Nanobody mutations against a bacterial UPF0033 domain

The target is a bacterial UPF0033 domain-containing protein, and the sequence used here may represent just one of its domains. The binding site spans strands, adjoining loops and one face of a helix.

Target sequence: MKEAKTDYTIDYFLNLEGEPCPFPAMKTVDAYDDMKDGEVIEIISDCPQSINNIPVDAKNRHHEILLVEQNGPTFRYVIRK

The binder is a 125-residue nanobody, with this starting sequence: QVQLVESGGGLVQTGGSLRLSCAASGRTFSTYAMGWFRQAPGKEREFVSSISPSGVTTFYANSVKGRFTISRDNAKNTVYLQMNSLKAEDTAVYYCAADTNDRIGPSISDEDAYWGQGTQVTVSS

This is the structural model for those sequences.
């Protein structure tokens, strides 16, 4: 199910740790609006609901999900706009 | 109405460090997202880093991740950029920006933000 794609360079790093649910999802959408097509963003969140929002929002916006990873309470997403 | 004044720029050798400061006028500083952008001669202005009004959310460009740290002190109406492990490629005029949105991203409209006059950072080998 999980498959890492390793042929990309991350252009931007967004740290949302400490942001309570549901705000991380909203802030990632705002970030996409500031990016150019093809750019890649890493998003870090410790909001548990983000796993249900960020990947879904990315798919609905036709962005490519390159990685979804959980390390304890922290979720890491790598998304290509 | 906010006025931004950058300071802390200068000449430094590669591998060195500088700390940039951006002092903001007014009591509404804590409601602004703050950011740093830079522009080298002949290049387009480029996003460096930004920080949310509360200081909780941070955003970094790839070129500075792990070397630069953004922070803010809302009691002093000041945002900082700690620049470590400086490279020649970091040579640029650094601009502070403030915006009423909850975040400043890589692309920002001049009409949606307040800008400082800039401070020169020169990294020599």
């Amino acid at each position: 199910m999980k498959e890492a794609k390793t042929d990309y360079t991350i252009d931007y790093f967004l740290n949302l740790e400490g942001e309570p649910c549901p705000f991380p999802a909203m802030k990632t959408v705002d970030a996409y609006d500031d990016m150019k097509d093809g750019e890649v963003i890493e998003i870090i969140s410790d909001c548990p609901q983000s796993i249900n929002n960020i990947p879904v929002d990315a798919k609905n916006r036709h962005h490519e999900i390159l990685l979804v990873e959980q390390n304890g309470p922290t979720f890491r997403y790598v998304i290509r706009k | 109405q906010v006025q931004l004044v950058e300071s802390g720029g200068g000449l430094v050798q590669t591998g060195g460090s500088l700390r940039l400061s951006c002092a903001a006028s007014g009591r509404t500083f804590s409601t602004y997202a703050m950011g740093w952008f830079r522009q080298a001669p002949g290049k387009e202005r480029e996003f460096v880093s930004s920080i949310s009004p509360s200081g909780v959310t941070t955003f970094y460009a790839n070129s500075v991740k792990g070397r630069f740290t953004i922070s803010r002190d809302n009691a002093k109406n000041t945002v900082y950029l700690q620049m470590n492990s400086l490279k020649a490629e970091d040579t640029a005029v650094y601009y502070c920006a403030a915006d009423t949105n909850d975040r400043i991203g890589p692309s920002i409209s001049d009409e949606d933000a307040y800008w400082g006059q800039g401070t020169q950072v020169t990294v020599s080998s």

Residues are numbered sequentially along each chain, not by an antibody scheme. Target residues are labelled as such, and all others belong to the binder. At the start, CDR2 and nearby framework residues lie along target Y12 to E19, while CDR3 meets the helix bearing target K27, D30 and D34.

All structures and binding effects described here are computed predictions, not measurements. Each mutant is made from, and compared with, the baseline, meaning the best design so far.

1. The first mutant combines R103I and S107R in CDR3. R103 forms a salt bridge with target D34, and packs against target D30 while hydrogen-bonding to its backbone. S107 rests on target D34 and shares a backbone hydrogen bond with it. The mutant scores above the starting design and becomes the baseline. I103 only grazes target K27 and D30, whereas R107 keeps the backbone bond, lies along target K36 and forms a salt bridge with target E39. That new charge pair may help, although neither mutation is tested alone.

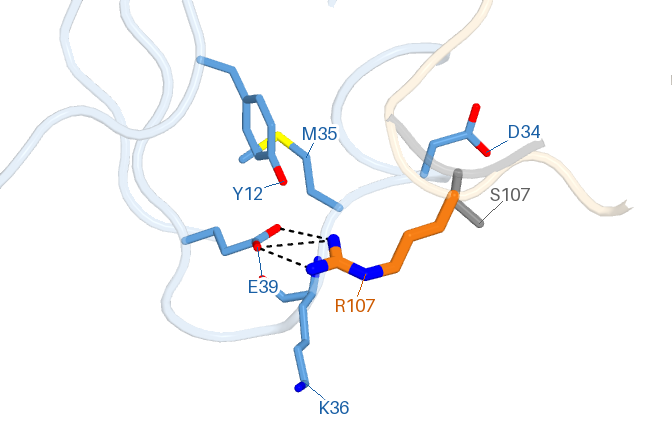
S107R beside target Y12, D34, M35, K36 and E39, with the old side chain gray, the new one orange and target residues blue. Here and below, any dashes link polar atoms that lie close in one sampled model; the discussion ignores those that don't recur across predictions.

2. T57N in CDR2 is paired with P106A in CDR3. T57 touches target L16 and K27 and hydrogen-bonds to target E19, while P106 sits against target Y12 and D34. The predicted effect is strongly negative, and no reliable complex emerges. Losing threonine's methyl group or proline's rigid ring could be responsible.

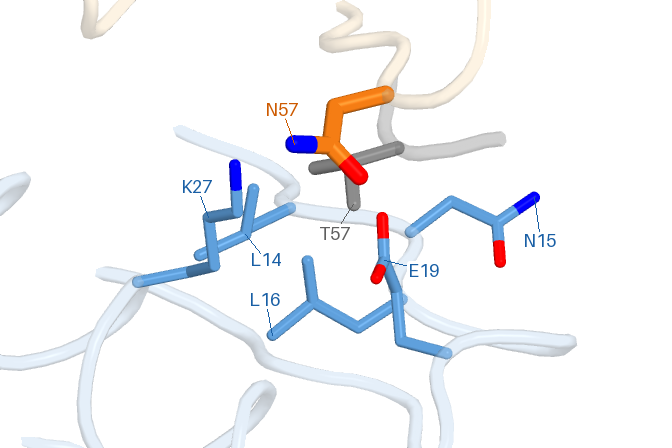
T57N near target L14, N15, L16, E19 and K27.

3. Next come F59E and R107I. F59, in CDR2, nestles among target Y12, F13, L14, A31 and I41, and R107 contacts target D34, K36 and E39. The calculation strongly disfavors the pair and cannot place the binder with confidence. A carboxylate probably suits that hydrophobic patch poorly, but isoleucine also cannot pair with target E39, so the cause is unresolved.

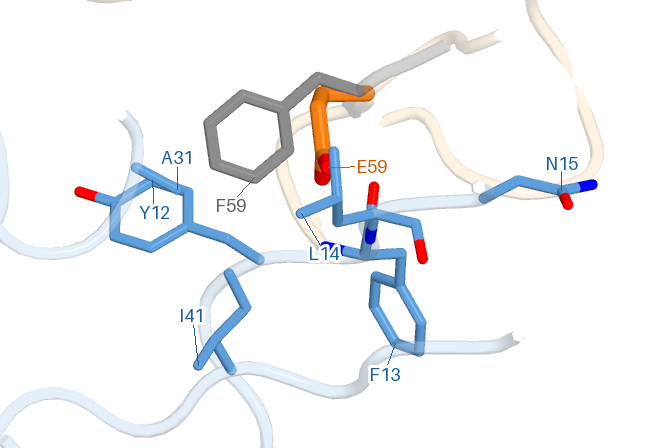
F59E, overlaid on the baseline pose, with target Y12, F13, L14, N15, A31 and I41.

4. F59S alone replaces the ring in that hydrophobic patch with a small polar group. This mutant scores far below the baseline. Its binding pose is uncertain, plausibly because serine leaves most of the patch uncovered.

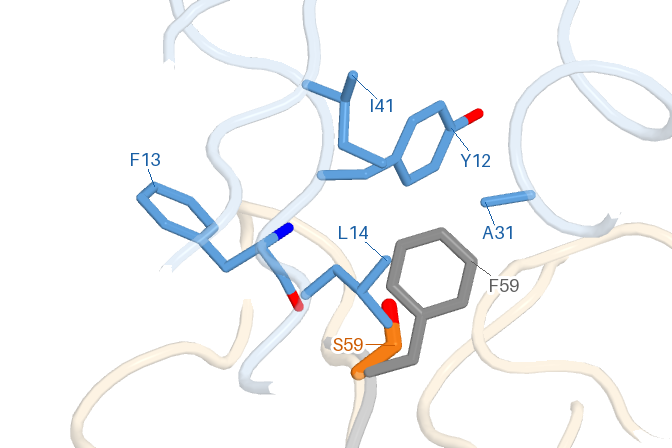
F59S, overlaid on the baseline pose, with target Y12, F13, L14, A31 and I41.

5. F59N puts an amide where the same ring lies between target Y12, L14 and their neighbors. The mutation is predicted to be severely damaging. N59 hydrogen-bonds to the backbone of target F13 but retains packing only with target L14. The polar bond apparently cannot repay the lost nonpolar surface.

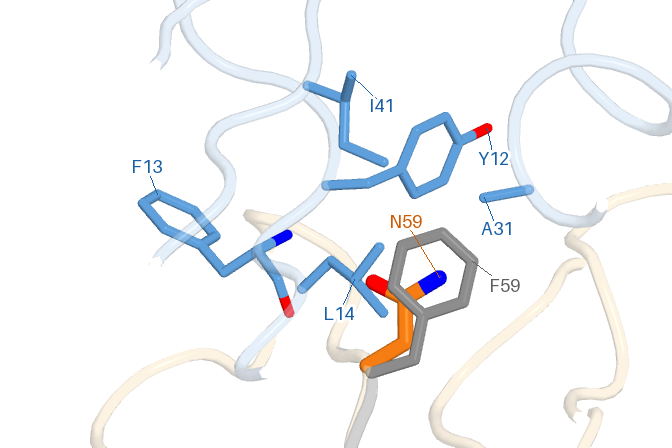
N59, from F59N, among target Y12, F13, L14, A31 and I41.

6. I104R changes a CDR3 residue that only brushes target D34. The mutant is heavily disfavored by the calculation. R104 makes a salt bridge with target D34, and D102 no longer sits close to the like-charged target D30, yet the backbone bond from R107 to target D34 disappears. The arginine may gain its partner at the cost of the loop's fit.

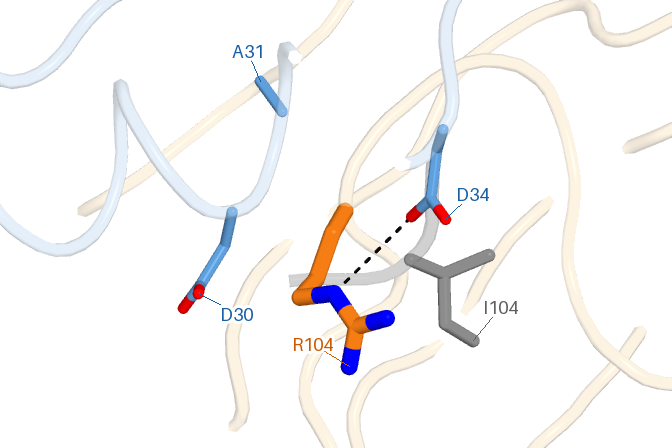
I104R beside target D30, A31 and D34.

7. G105S and I108R alter CDR3 together. G105 hydrogen-bonds through its backbone to target D34, which I108 touches lightly. The mutant scores below the baseline. S105 skims target D30, A31 and D34, and R108 skims target D33 and D34. I103 gains packing on target D30 and R107 on target D34, but the latter target residue loses its backbone bond with R107 and its packing with P106. The loop may need glycine's conformational freedom, though either mutation could shift it.

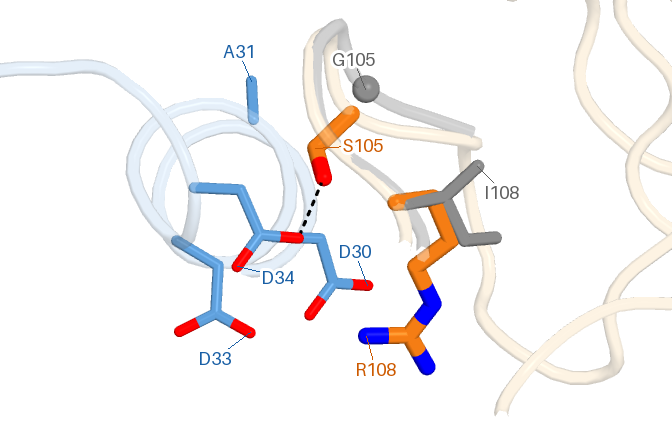
G105S and I108R near target D30, A31, D33 and D34.

8. F59D is combined with D102G. F59 covers the hydrophobic patch, and D102, in CDR3, forms a salt bridge with target K27 while lying near target D30. The predicted effect is sharply negative, with no dependable pose. Given the earlier single mutants, losing F59 could suffice, so little is learned about G102.

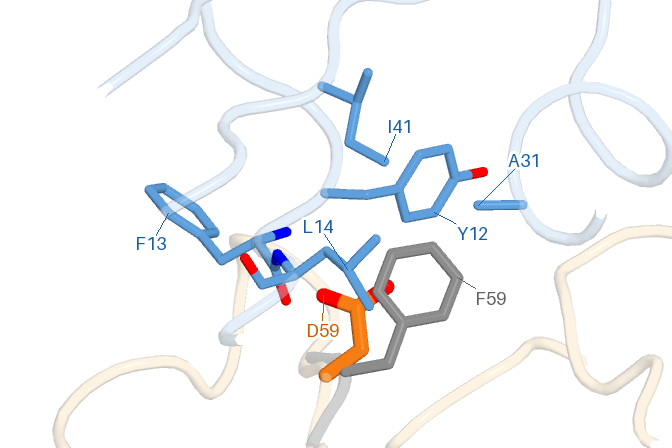
F59D, overlaid on the baseline pose, with target Y12, F13, L14, A31 and I41.

9. I103P replaces a side chain in marginal contact with target K27 and D30. The mutation is predicted to be advantageous and is carried into the new baseline. P103 packs against target K27, T57 gains a hydrogen bond to that lysine, and R107 adds one to the backbone of target D34. D102 also ceases to crowd target D30. Proline restricts the backbone and may hold CDR3 in a shape that fits the helix.

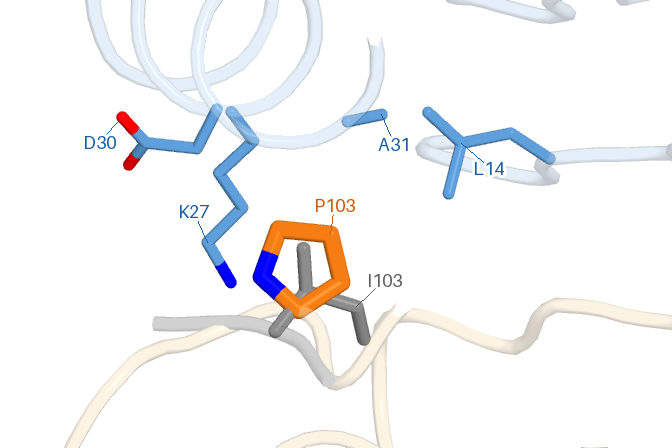
I103P with target L14, K27, D30 and A31.

10. T58Q in CDR2 accompanies D102Y. T58 shares a backbone hydrogen bond with target N15, and D102 pairs with target K27. The combination scores far below the baseline. Q58 keeps its backbone bond and adds another hydrogen bond to target N15, while Y102 packs on target K27 without a salt bridge. T57 loses its bond to target K27, and R107 its bonds to the backbone of target D34. The bulky tyrosine may displace CDR3, but its effect cannot be separated from that of Q58.

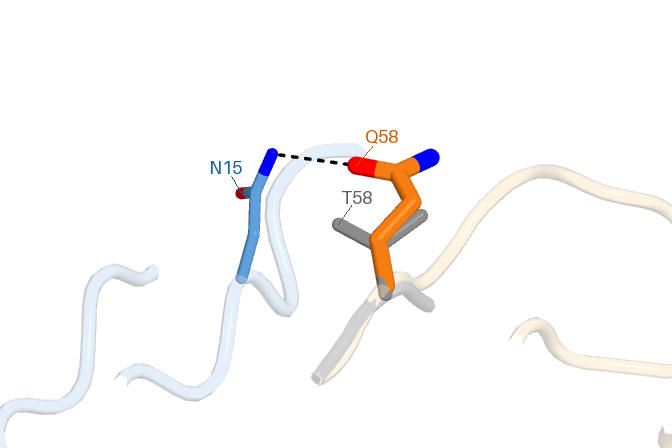
T58Q beside target N15.

11. T57R and F59Y both enlarge CDR2 side chains. T57 touches target L16 and hydrogen-bonds to target E19 and K27, and F59 occupies the hydrophobic patch. The pair is predicted to be highly damaging, and the binder finds no convincing position. Arginine might repel target K27, or the tyrosine hydroxyl might lack room.

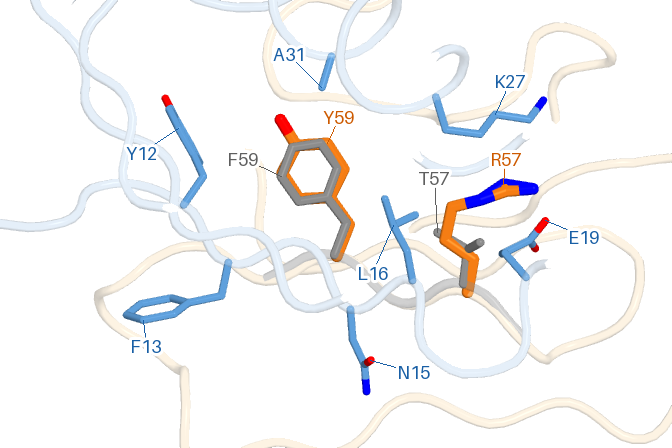
T57R and F59Y with target Y12, F13, N15, L16, E19, K27 and A31.

12. T58H and D102K change the residues that bond with the backbone of target N15 and pair with target K27, respectively. They are predicted to be tolerated, scoring about level with the baseline, which is retained. H58 keeps the backbone bond, and K102 pairs with target D34 instead. K65 gains a salt bridge with target E42, N62 gains packing on target I10, and P103 shifts from target K27 to D30. T57 loses its bond to target K27, and A61 its contact with target Y12. Gains and losses seem to cancel.

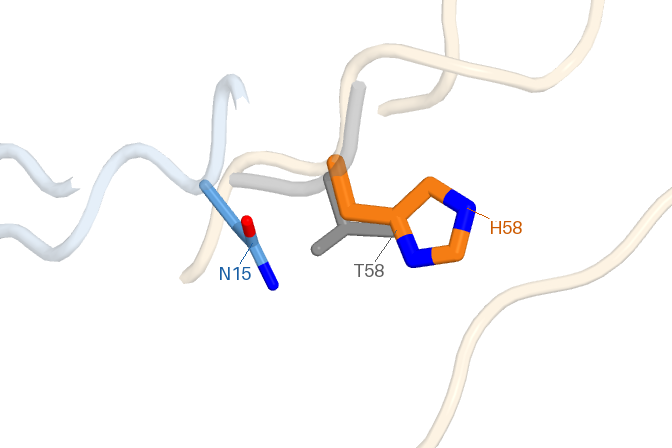
T58H beside target N15.

13. F59H offers a different ring to target Y12, F13, L14, A31 and I41. The calculation strongly disfavors it and yields no trustworthy pose. Histidine is smaller and more polar than phenylalanine, which suggests that an aromatic ring alone is insufficient.

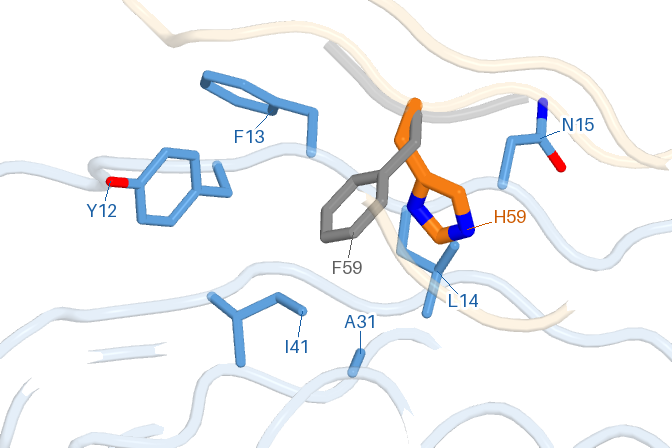
F59H, overlaid on the baseline pose, with target Y12, F13, L14, N15, A31 and I41.

14. V56I lengthens a CDR2 side chain resting on target G18 and E19. The predicted effect is neutral, and the baseline keeps valine. I56 touches the same residues, so its extra carbon probably finds little more to pack against.

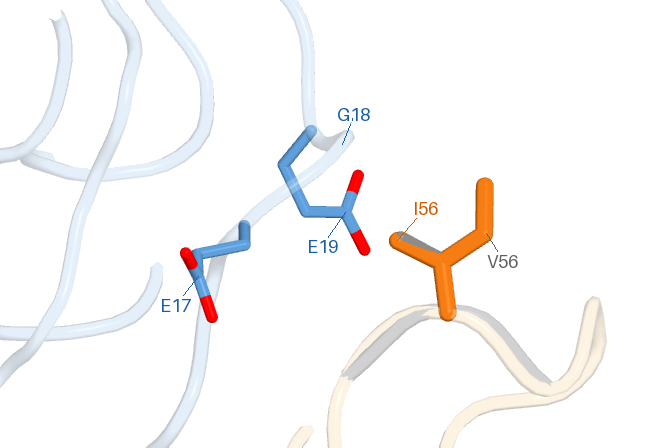
V56I near target E17, G18 and E19.

15. P103M substitutes a long, flexible side chain for the ring that lies against target K27. The mutant scores far below the baseline. M103 makes no persistent contact with the target. Although N62 gains packing on target I10, the T57 bond to target K27 and the R107 backbone bond to target D34 are lost. Proline's constraint probably matters, but since isoleucine also supports the R107 bond, a less rigid, β-branched residue may provide some of it.

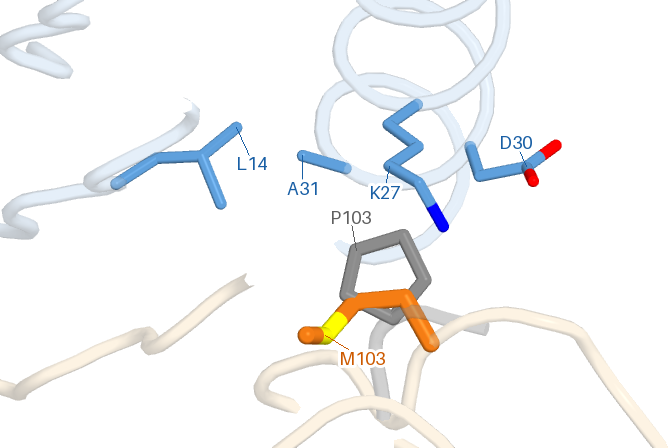
P103M with target L14, K27, D30 and A31.

16. D102R reverses the charge of the residue paired with target K27. The predicted effect is strongly negative. R102 forms a salt bridge with target D34, P103 moves from target K27 to D30, and both the T57 bond to target K27 and the A61 contact with target Y12 vanish. The tolerated T58H/D102K mutant shows the same shifts, so these contacts do not explain the result. Its histidine, its extra framework contacts or the shape of lysine could account for the difference.

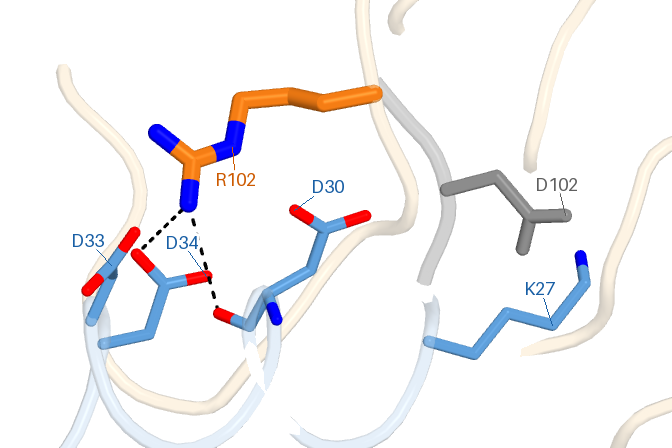
D102R among target K27, D30, D33 and D34.

17. T57L is combined with P106E. T57 contacts target L16, E19 and K27, and P106 lies on target Y12 and D34. The pair is strongly disfavored by the calculation, with no well-defined complex. Leucine cannot make threonine's side-chain hydrogen bonds, and glutamate could repel target D34, so either may be at fault.

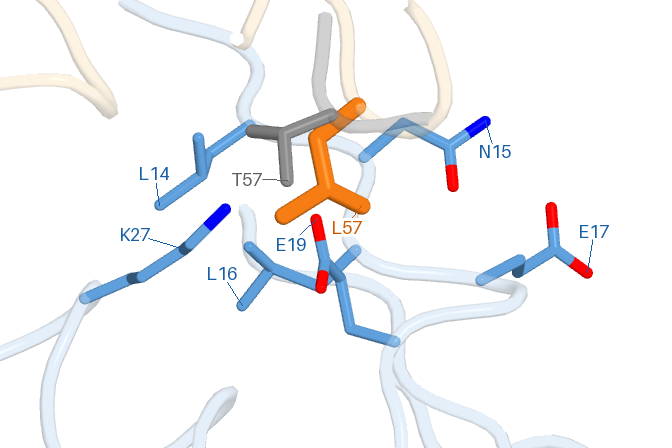
T57L, overlaid on the baseline pose, with target L14, N15, L16, E17, E19 and K27.

The best design overall is mutant 9, which differs from the start by R103P and S107R. It scores far above the starting design, and its interface is predicted with confidence.

Final sequence: QVQLVESGGGLVQTGGSLRLSCAASGRTFSTYAMGWFRQAPGKEREFVSSISPSGVTTFYANSVKGRFTISRDNAKNTVYLQMNSLKAEDTAVYYCAADTNDPIGPRISDEDAYWGQGTQVTVSS

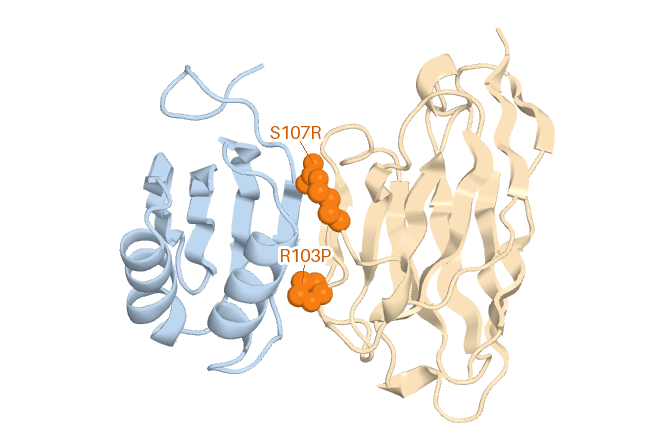
The final complex, with the target pale blue, the binder pale orange and the side chains that differ from the start as orange spheres.

Against this target, the predictions most clearly favor phenylalanine at position 59, covering target Y12, F13, L14, A31 and I41. Smaller polar replacements fare badly even on their own. Around it, T58, Y60 and N62 make backbone hydrogen bonds to the target, and F47 and A61 pack on target Y12. Position 56 accepts valine or isoleucine. T57 and P106 appear worth keeping, although both are changed only in double mutants.

In CDR3, the predictions favor a rigid proline at 103 against target K27 and, less certainly, an arginine at 107 reaching target E39. Aspartate at 102 and glycine at 105 are the safest choices, though lysine at 102 is tolerated alongside H58. The changes to avoid are methionine at 103, lone arginine substitutions at 102 or 104, and mutations that break the backbone bond between R107 and target D34, even when they offer a new salt bridge.